# Fitting an antibody Fv to the KH-like domain of Der

The chemical problem at this site is its patchwork surface. Helices present charged and polar side chains alongside small alanines, and next to them runs a proline-rich loop with few hydrogen-bond donors. A binder has to cover the nonpolar parts without leaving charges or backbone groups buried and unpaired.

The target is the KH-like domain of the GTPase Der from Psychrobacter sp. All structures and effects described here come from computation, not from experiment.

Target sequence: FKVSTNRLTQILEDAVAANPPPMSGGRRIKLRYAHLGGHNPPIIVIHGNQTGSLPKSYQRYLENEFRKVFNLEGTPLKVEFKLNT

Starting Fv: VH: EVQLQESGPSLVKPSQTLSLTCSVTGDSVTSLAWSWIRKFPGNKLEYMGYIDSGGDTYYHPSLKSRISITRDTSKNQYYLQLNSVTTEDTATYYCARHSGEYWGQGTSVTVSS VL: DIVLTQSPATLSVTPGDSVSLSCRASQSVSNKLHWYQQKSHESPRLLIKYANTLMSGIPSRFSGSGSGTDFTLSINSVETEDFGMYFCQQLGEDTRTFGGGTKLEIK

Structure prediction before any mutation:
């Protein structure tokens, strides 16, 4: 499983455009980019601000969007979130 | 296929409230974000706001005091309410999926005495 | 608000000509710019998302380029169904603004 940061970030941007992340603490959670962070299973690492406040329902939404694009239904795929800066 | 249809009055008097409904089929109003956009005479488009999957809203700052976007998940509809309208609110109003690929046909609203 | 300036306001061409439409943003929007087509009595139709990604079902004669503040929509060999209004939209902030539009009309 190999995919570029640019492609992963484009998938993230499409998912966010279709359904923006919620507000937290009066500010909208912002997701900046995604990259591959591991293999077996694939791990997609998403960077942004306030990522620790992201609801589990939104995290599952993003996981499902990546699974759809890569046709990984029934295959383990992990998405991890990191605070940028 | 996702389809959106606007409905509501075509004529509203100044100072009254404009209320529009968007009926959505082929997708859920709670799965994604949904927008209202209007086109003024002279072909100028204005983005009015949206409601996200969690029910939180964003409104254009110029409309923030007068606009409300709500939804009814059981009817799979979302709504625009614009208070205290003036003739400057005369426009064609569109509902659209926030990502921009599905739009309603538009509904013409005239604000006139 | 981020202001989008589209030029020219009107572009008169003969079918078969190739054209470019300009959209300039008052500040950088990175790649967060969409292009729409709107024909008379129709709703806007999304052509290009994120500056250069062609939407499914849009003919390959359409393409987008640019980033930051300067963006271009190109139509290679205009066909009769392409005449109408073209709008750019920025998504660099929650207040998603549109350009004033370019009218593509037959010469």
């Amino acid at each position: 499983f190999k995919v570029s940061t640019n492609r992963l970030t484009q998938i993230l941007e499409d998912a966010v455009a279709a359904n923006p992340p919620p507000m937290s603490g009066g500010r909208r959670i912002k997701l900046r980019y995604a990259h591959l962070g591991g293999h077996n299973p694939p791990i997609i690492v998403i960077h942004g601000n306030q990522t620790g406040s992201l609801p589990k329902s939104y995290q599952r939404y993003l996981e499902n969007e990546f699974r759809k694009v890569f046709n990984l239904e029934g295959t383990p795929l992990k998405v991890e979130f990191k605070l940028n800066t | 296929e996702v389809q959106l249809q606007e409905s509501g009055p075509s004529l509203v008097k100044p100072s009254q409230t404009l209320s529009l409904t968007c009926s959505v089929t082929g997708d859920s109003v709670t799965s994604l974000a949904w927008s209202w956009i209007r086109k003024f005479p002279g072909n100028k488009l204005e983005y009015m706001g949206y409601i996200d999957s969690g029910g939180d809203t964003y409104y254009h700052p110029s409309l923030k005091s007068r606009i409300s976007i709500t939804r009814d998940t059981s009817k799979n509809q979302y709504y625009l309410q614009l208070n205290s309208v003036t003739t400057e609110d005369t426009a064609t109003y569109y509902c659209a999926r926030h990502s921009g690929e599905y739009w309603g046909q538009g509904t013409s609203v005239t604000v006139s005495s | 608000d981020i202001v989008l300036t589209q030029s020219p306001a009107t572009l008169s061409v003969t079918p078969g000509d190739s054209v470019s439409l300009s959209c300039r943003a008052s500040q950088s929007v990175s790649n967060k710019l969409h292009w729409y087509q709107q024909k008379s009595h129709e709703s806007p139709r999304l052509l290009i998302k994120y500056a250069n990604t062609l939407m499914s079902g849009i003919p390959s004669r359409f393409s987008g380029s640019g980033s930051g503040t300067d963006f271009t929509l190109s139509i290679n060999s205009v066909e009769t169904e392409d005449f109408g209004m073209y709008f750019c939209q920025q998504l660099g902030e929650d207040t998603r603004t549109f350009g004033g539009g370019t009218k593509l009309e037959i010469k």

HC and LC denote the binder's heavy and light chains, each numbered sequentially rather than by an antibody scheme. Every variant is built on and compared with the reference, meaning the best design so far. The first reference is the starting Fv, which has no reliably predicted binding mode.

## HC A33→T

Carrying HC A33→T, the complex appears less stable in the model than the reference. Threonine adds a branched, polar side chain to CDR-H1, but neither version docks convincingly, so no contacts can explain the drop. Alanine stays.

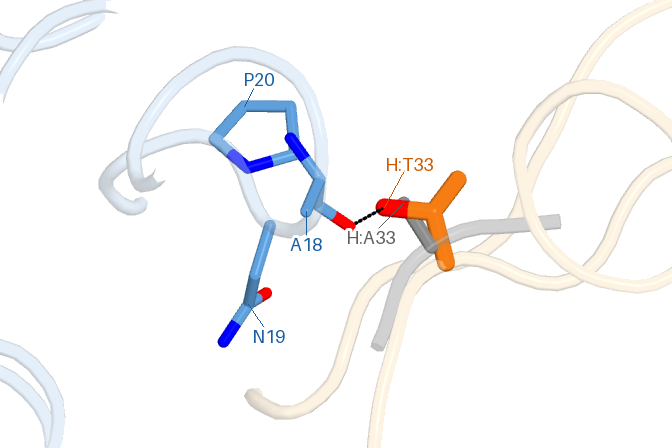
HC A33→T near target A18, N19 and P20, with the old side chain gray, the new one orange and target residues blue, as in all the close-ups. These views use one predicted model apiece and draw its polar contacts as dashes; a bond that most other predictions lack is treated as absent in the text.

## LC Y50→R

Predicted binding under LC Y50→R is greatly improved. The Fv now settles into a defined pose, where this CDR-L2 arginine lies against target Q10 and E13 and forms salt bridges with E13 and D14. A long, positive side chain suits two neighboring carboxylates on a helix, and that pairing plausibly helps this version of the Fv find its orientation. The variant becomes the reference.

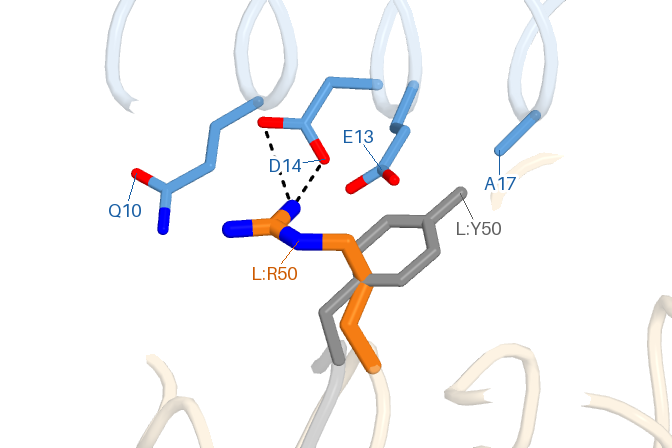
LC Y50→R with target Q10, E13, D14 and A17.

## HC A33→P + LC K49→R

The calculations indicate that HC A33→P + LC K49→R strongly disfavors complex formation. In the reference, HC A33 makes a backbone-to-backbone hydrogen bond with target A18, and the framework residue LC K49 pairs with target D14. The variant has no dependable pose.

Proline lacks an amide hydrogen and restricts the backbone, while arginine keeps lysine's charge but changes its shape. Either could be responsible, and both mutations are dropped.

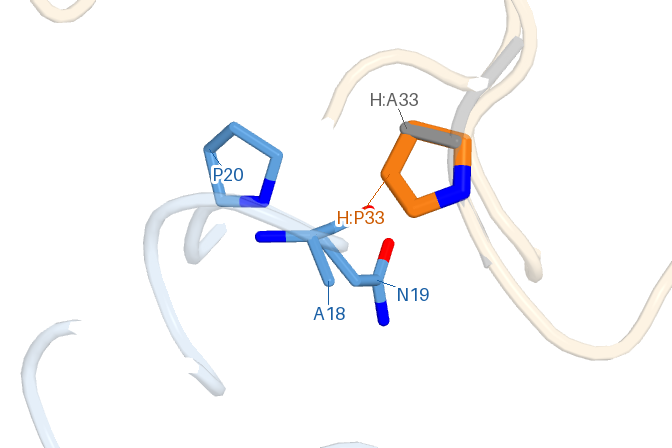
HC A33→P, overlaid on the reference pose, with target A18, N19 and P20.

## HC S31→D + LC R50→I

The HC S31→D + LC R50→I pair severely compromises predicted affinity, and again the docking becomes uncertain. HC S31 only grazes target N19 and Y61 in the reference, whereas LC R50 holds salt bridges to target E13 and D14. Isoleucine offers those acids neither charge nor hydrogen bonds. That is a plausible cause, but the new aspartate may also contribute. Neither is kept.

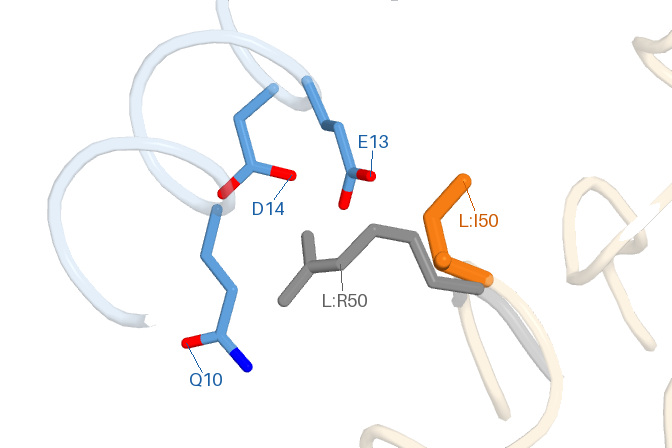
LC R50→I, overlaid on the reference pose, with target Q10, E13 and D14.

## HC H98→V

With HC H98→V, the modelled complex appears less stable than the reference. Both residues pack against target P20 from CDR-H3, so the differences show up elsewhere. LC R50 loses its contact with target Q10 and LC R96 its hydrogen bond to the target A17 backbone, although LC D94 gains packing against target R28. The short, beta-branched valine may seat the whole Fv a little differently. Histidine stays.

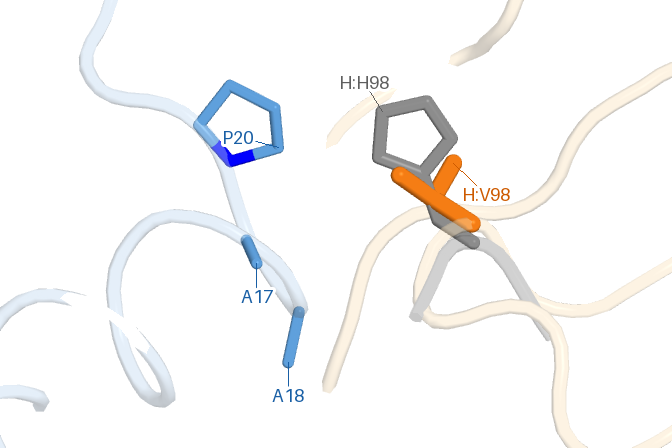
HC H98→V with target A17, A18 and P20.

## HC Y58→H

Predicted binding under HC Y58→H is preserved. At this CDR-H2 position either ring merely brushes target R28, so little seems to be gained or lost. The reference keeps tyrosine.

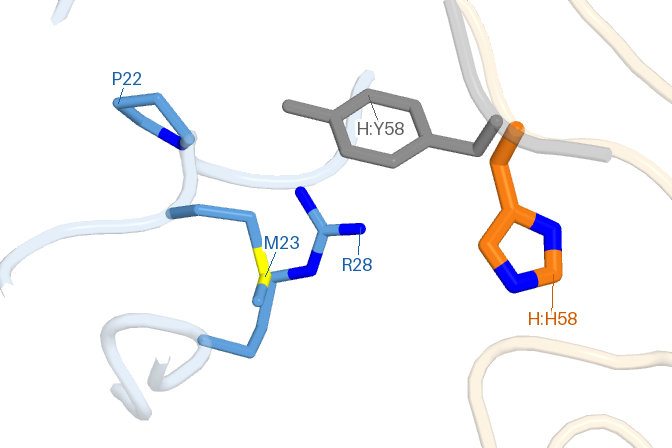
HC Y58→H with target P22, M23 and R28.

## LC D94→K

By calculation, LC D94→K disfavors complex formation. The CDR-L3 aspartate forms a salt bridge with target R28, while lysine makes only glancing contact. The mutation both removes an ion pair and puts like charges together, making repulsion a likely contributor. It is not carried forward.

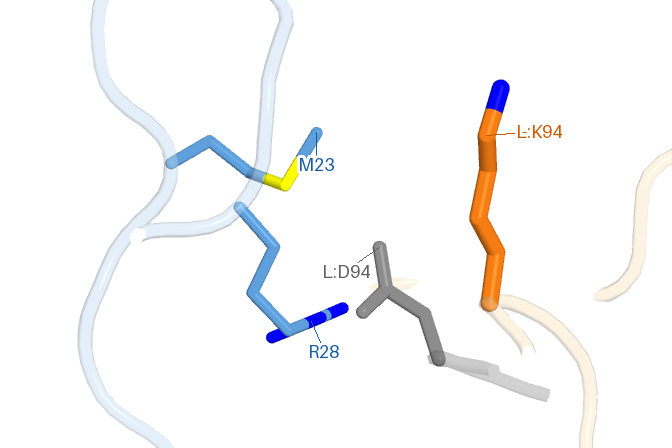
LC D94→K with target M23 and R28.

## HC L32→Y

The HC L32→Y mutation boosts predicted affinity. Leucine at this CDR-H1 position packs against target A18 and Y61. Tyrosine keeps both contacts, extends to target E65, and hydrogen-bonds with target E65 and K68.

The ring covers the nonpolar patch, and a hydroxyl can both donate and accept hydrogen bonds, which suits an acid and a base side by side. Adding polar contacts without giving up packing probably explains the gain. This variant becomes the reference.

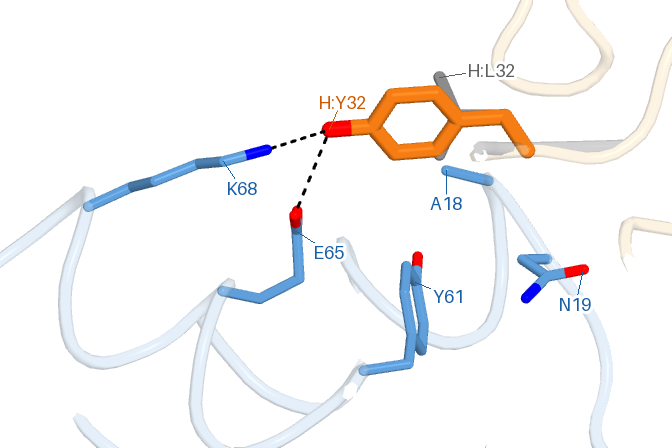
HC L32→Y with target A18, N19, Y61, E65 and K68.

## HC H98→Y + LC K49→H

Carrying HC H98→Y + LC K49→H, the complex appears far less stable in the model. HC Y98 retains packing on target P20 and adds target A17, but LC H49 hardly reaches target D14, where lysine packed and formed a salt bridge. Three more contacts disappear: LC N31 with target E13, LC R50 with target Q10, and LC R96 with the target A17 backbone.

Histidine is shorter than lysine and mostly uncharged, and the larger tyrosine could displace the light chain. The two effects cannot be separated, and both mutations are discarded.

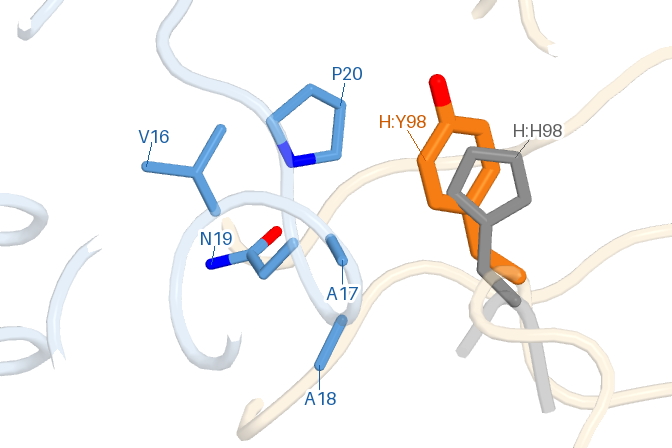
HC H98→Y with target V16, A17, A18, N19 and P20.

## HC D52→N + HC Y58→D

Predicted binding under HC D52→N + HC Y58→D is improved. HC D52 sits at the edge of contact with target N19, whereas asparagine hydrogen-bonds to the target P20 backbone. Its amide can donate to a carbonyl, which a charged aspartate cannot. HC D58 forms a salt bridge with target R28, where tyrosine had no consistent contact, and HC D56 now packs on target P22.

The light chain gives up some ground: LC N31 and R50 lose contact with target E13, and LC K49 loses its packing on target D14. Both mutations make chemical sense, so the credit belongs to the pair, which enters the reference.

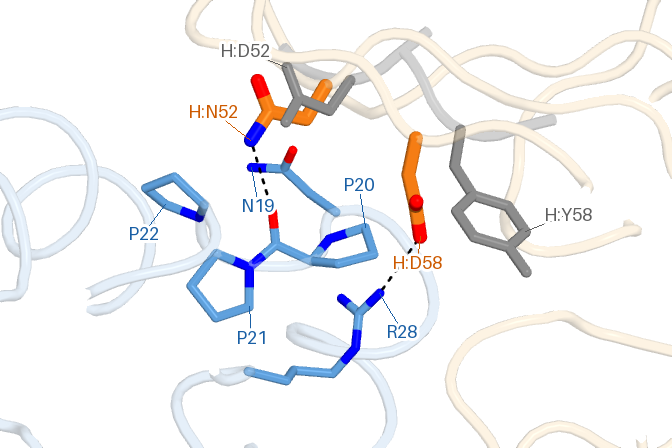
HC D52→N + HC Y58→D with target N19, P20, P21, P22 and R28.

## LC D94→E

The calculations indicate that LC D94→E is neutral toward complex formation. Glutamate keeps the charge but loses the salt bridge to target R28, while neighboring LC E93 gains one with target K30. That exchange, or the presence of HC D58 as another partner for the arginine, may cushion the loss. Aspartate stays.

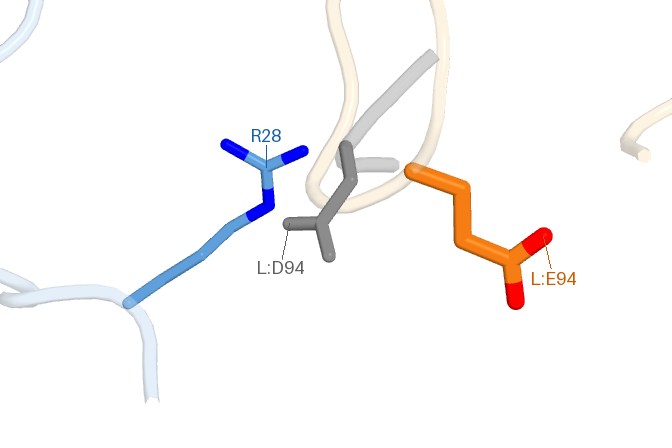
LC D94→E with target R28.

## HC D56→S

The HC D56→S mutation spares predicted affinity. Both CDR-H2 residues rest against target P22, suggesting that this contact needs no charge. The reference is unchanged.

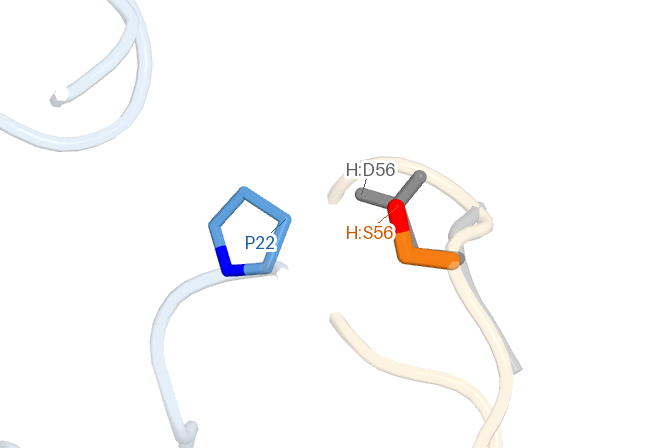
HC D56→S with target P22.

## LC D94→S

Carrying LC D94→S, the modelled complex appears as stable as the reference. Serine makes no lasting target contact, and LC E93 again pairs with target K30. The aspartate's salt bridge thus looks dispensable here. The earlier lysine penalty may reflect its positive charge, though that variant also lacked HC D58. Serine is not adopted.

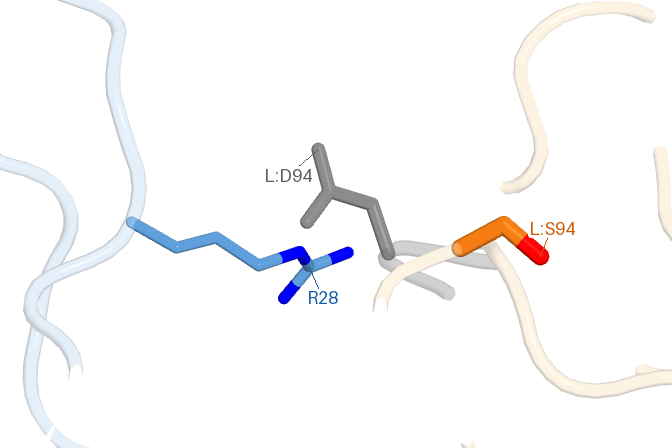
LC D94→S with target R28.

## LC R50→Y

Predicted binding under LC R50→Y, a return to the starting residue, is preserved. Arginine at this stage packs on target Q10 and forms a salt bridge with target D14. Tyrosine instead packs against and hydrogen-bonds to D14.

The position that mattered so much early on now accepts either residue, perhaps because the stronger heavy-chain contacts hold the pose. A mutation's value depends on its background. The reference retains arginine.

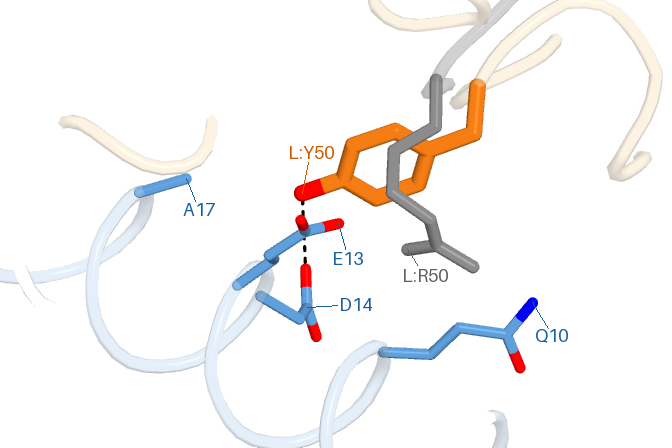
LC R50→Y with target Q10, E13, D14 and A17.

## HC S31→N

By calculation, HC S31→N is neutral toward complex formation. Like serine, asparagine only skims target N19 and Y61. The salt bridge between LC E93 and target K30 appears here too, so it is not a specific response to mutating LC D94. Serine stays.

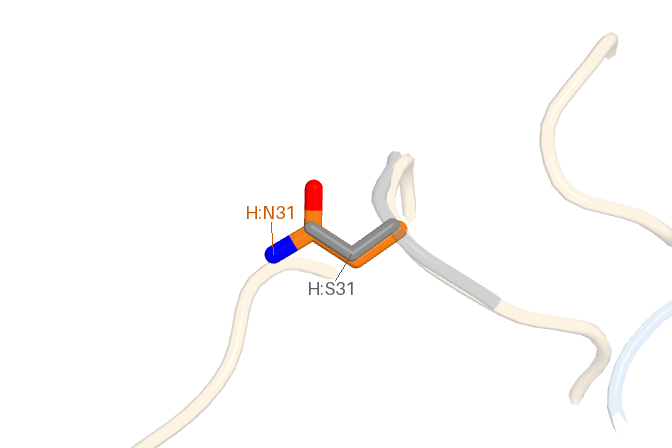
HC S31→N, with no target residue close enough to be drawn.

## HC H98→L

The HC H98→L mutation spares predicted affinity. Histidine packs on target A18 and P20, and leucine keeps only P20. Histidine's polarity therefore seems unnecessary. Leucine may do better than valine because it is longer and branches farther out, although the two were tested in different backgrounds. The reference is unchanged.

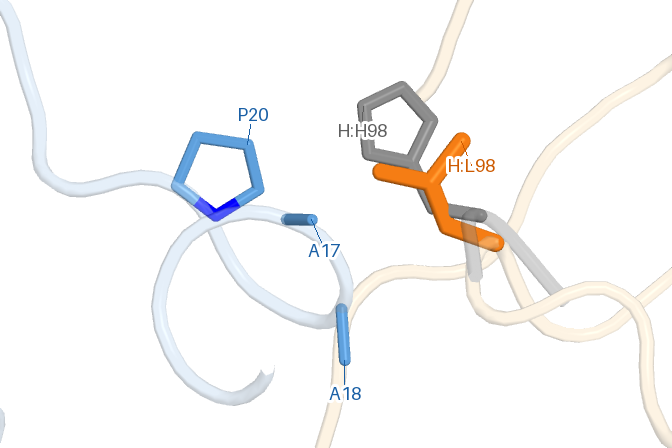
HC H98→L with target A17, A18 and P20.

## What this target wants from a binder

The best design carries LC Y50→R + HC L32→Y + HC D52→N + HC Y58→D. Its predicted binding is far better than that of the starting Fv, and its interface is modelled with confidence.

Final Fv: VH: EVQLQESGPSLVKPSQTLSLTCSVTGDSVTSYAWSWIRKFPGNKLEYMGYINSGGDTDYHPSLKSRISITRDTSKNQYYLQLNSVTTEDTATYYCARHSGEYWGQGTSVTVSS VL: DIVLTQSPATLSVTPGDSVSLSCRASQSVSNKLHWYQQKSHESPRLLIKRANTLMSGIPSRFSGSGSGTDFTLSINSVETEDFGMYFCQQLGEDTRTFGGGTKLEIK

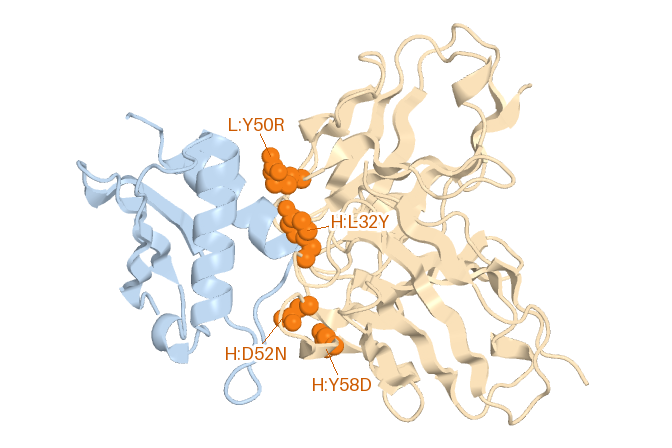
The final complex, with the target pale blue, the binder pale orange and side chains that differ from the start shown as orange spheres.

On the target's helices, the predictions favor tyrosine at HC 32, covering target A18 and Y61 while hydrogen-bonding to E65 and K68. Target D14 is best served by lysine at LC 49 and a polar partner at LC 50, with arginine there, or tyrosine once the heavy chain is improved. HC A33 and LC R96 hydrogen-bond to the backbone of target A18 and A17, respectively.

Along the target's loop, they favor a donor at HC 52 for the P20 backbone, together with an acid at HC 58 for R28. The unmutated HC Y50 packs on target P20 and hydrogen-bonds to R28, while HC S53 hydrogen-bonds to target N19. Histidine or leucine at HC 98 covers target P20. HC 31, HC 56 and LC 94 tolerate the small or conservative polar replacements tried singly.

The predictions argue against lysine at LC 94, valine at HC 98 and, in the starting background, threonine at HC 33. Proline at HC 33, aspartate at HC 31, tyrosine at HC 98, isoleucine at LC 50 and replacements for LC K49 also warrant caution, though each fared badly only as half of a pair.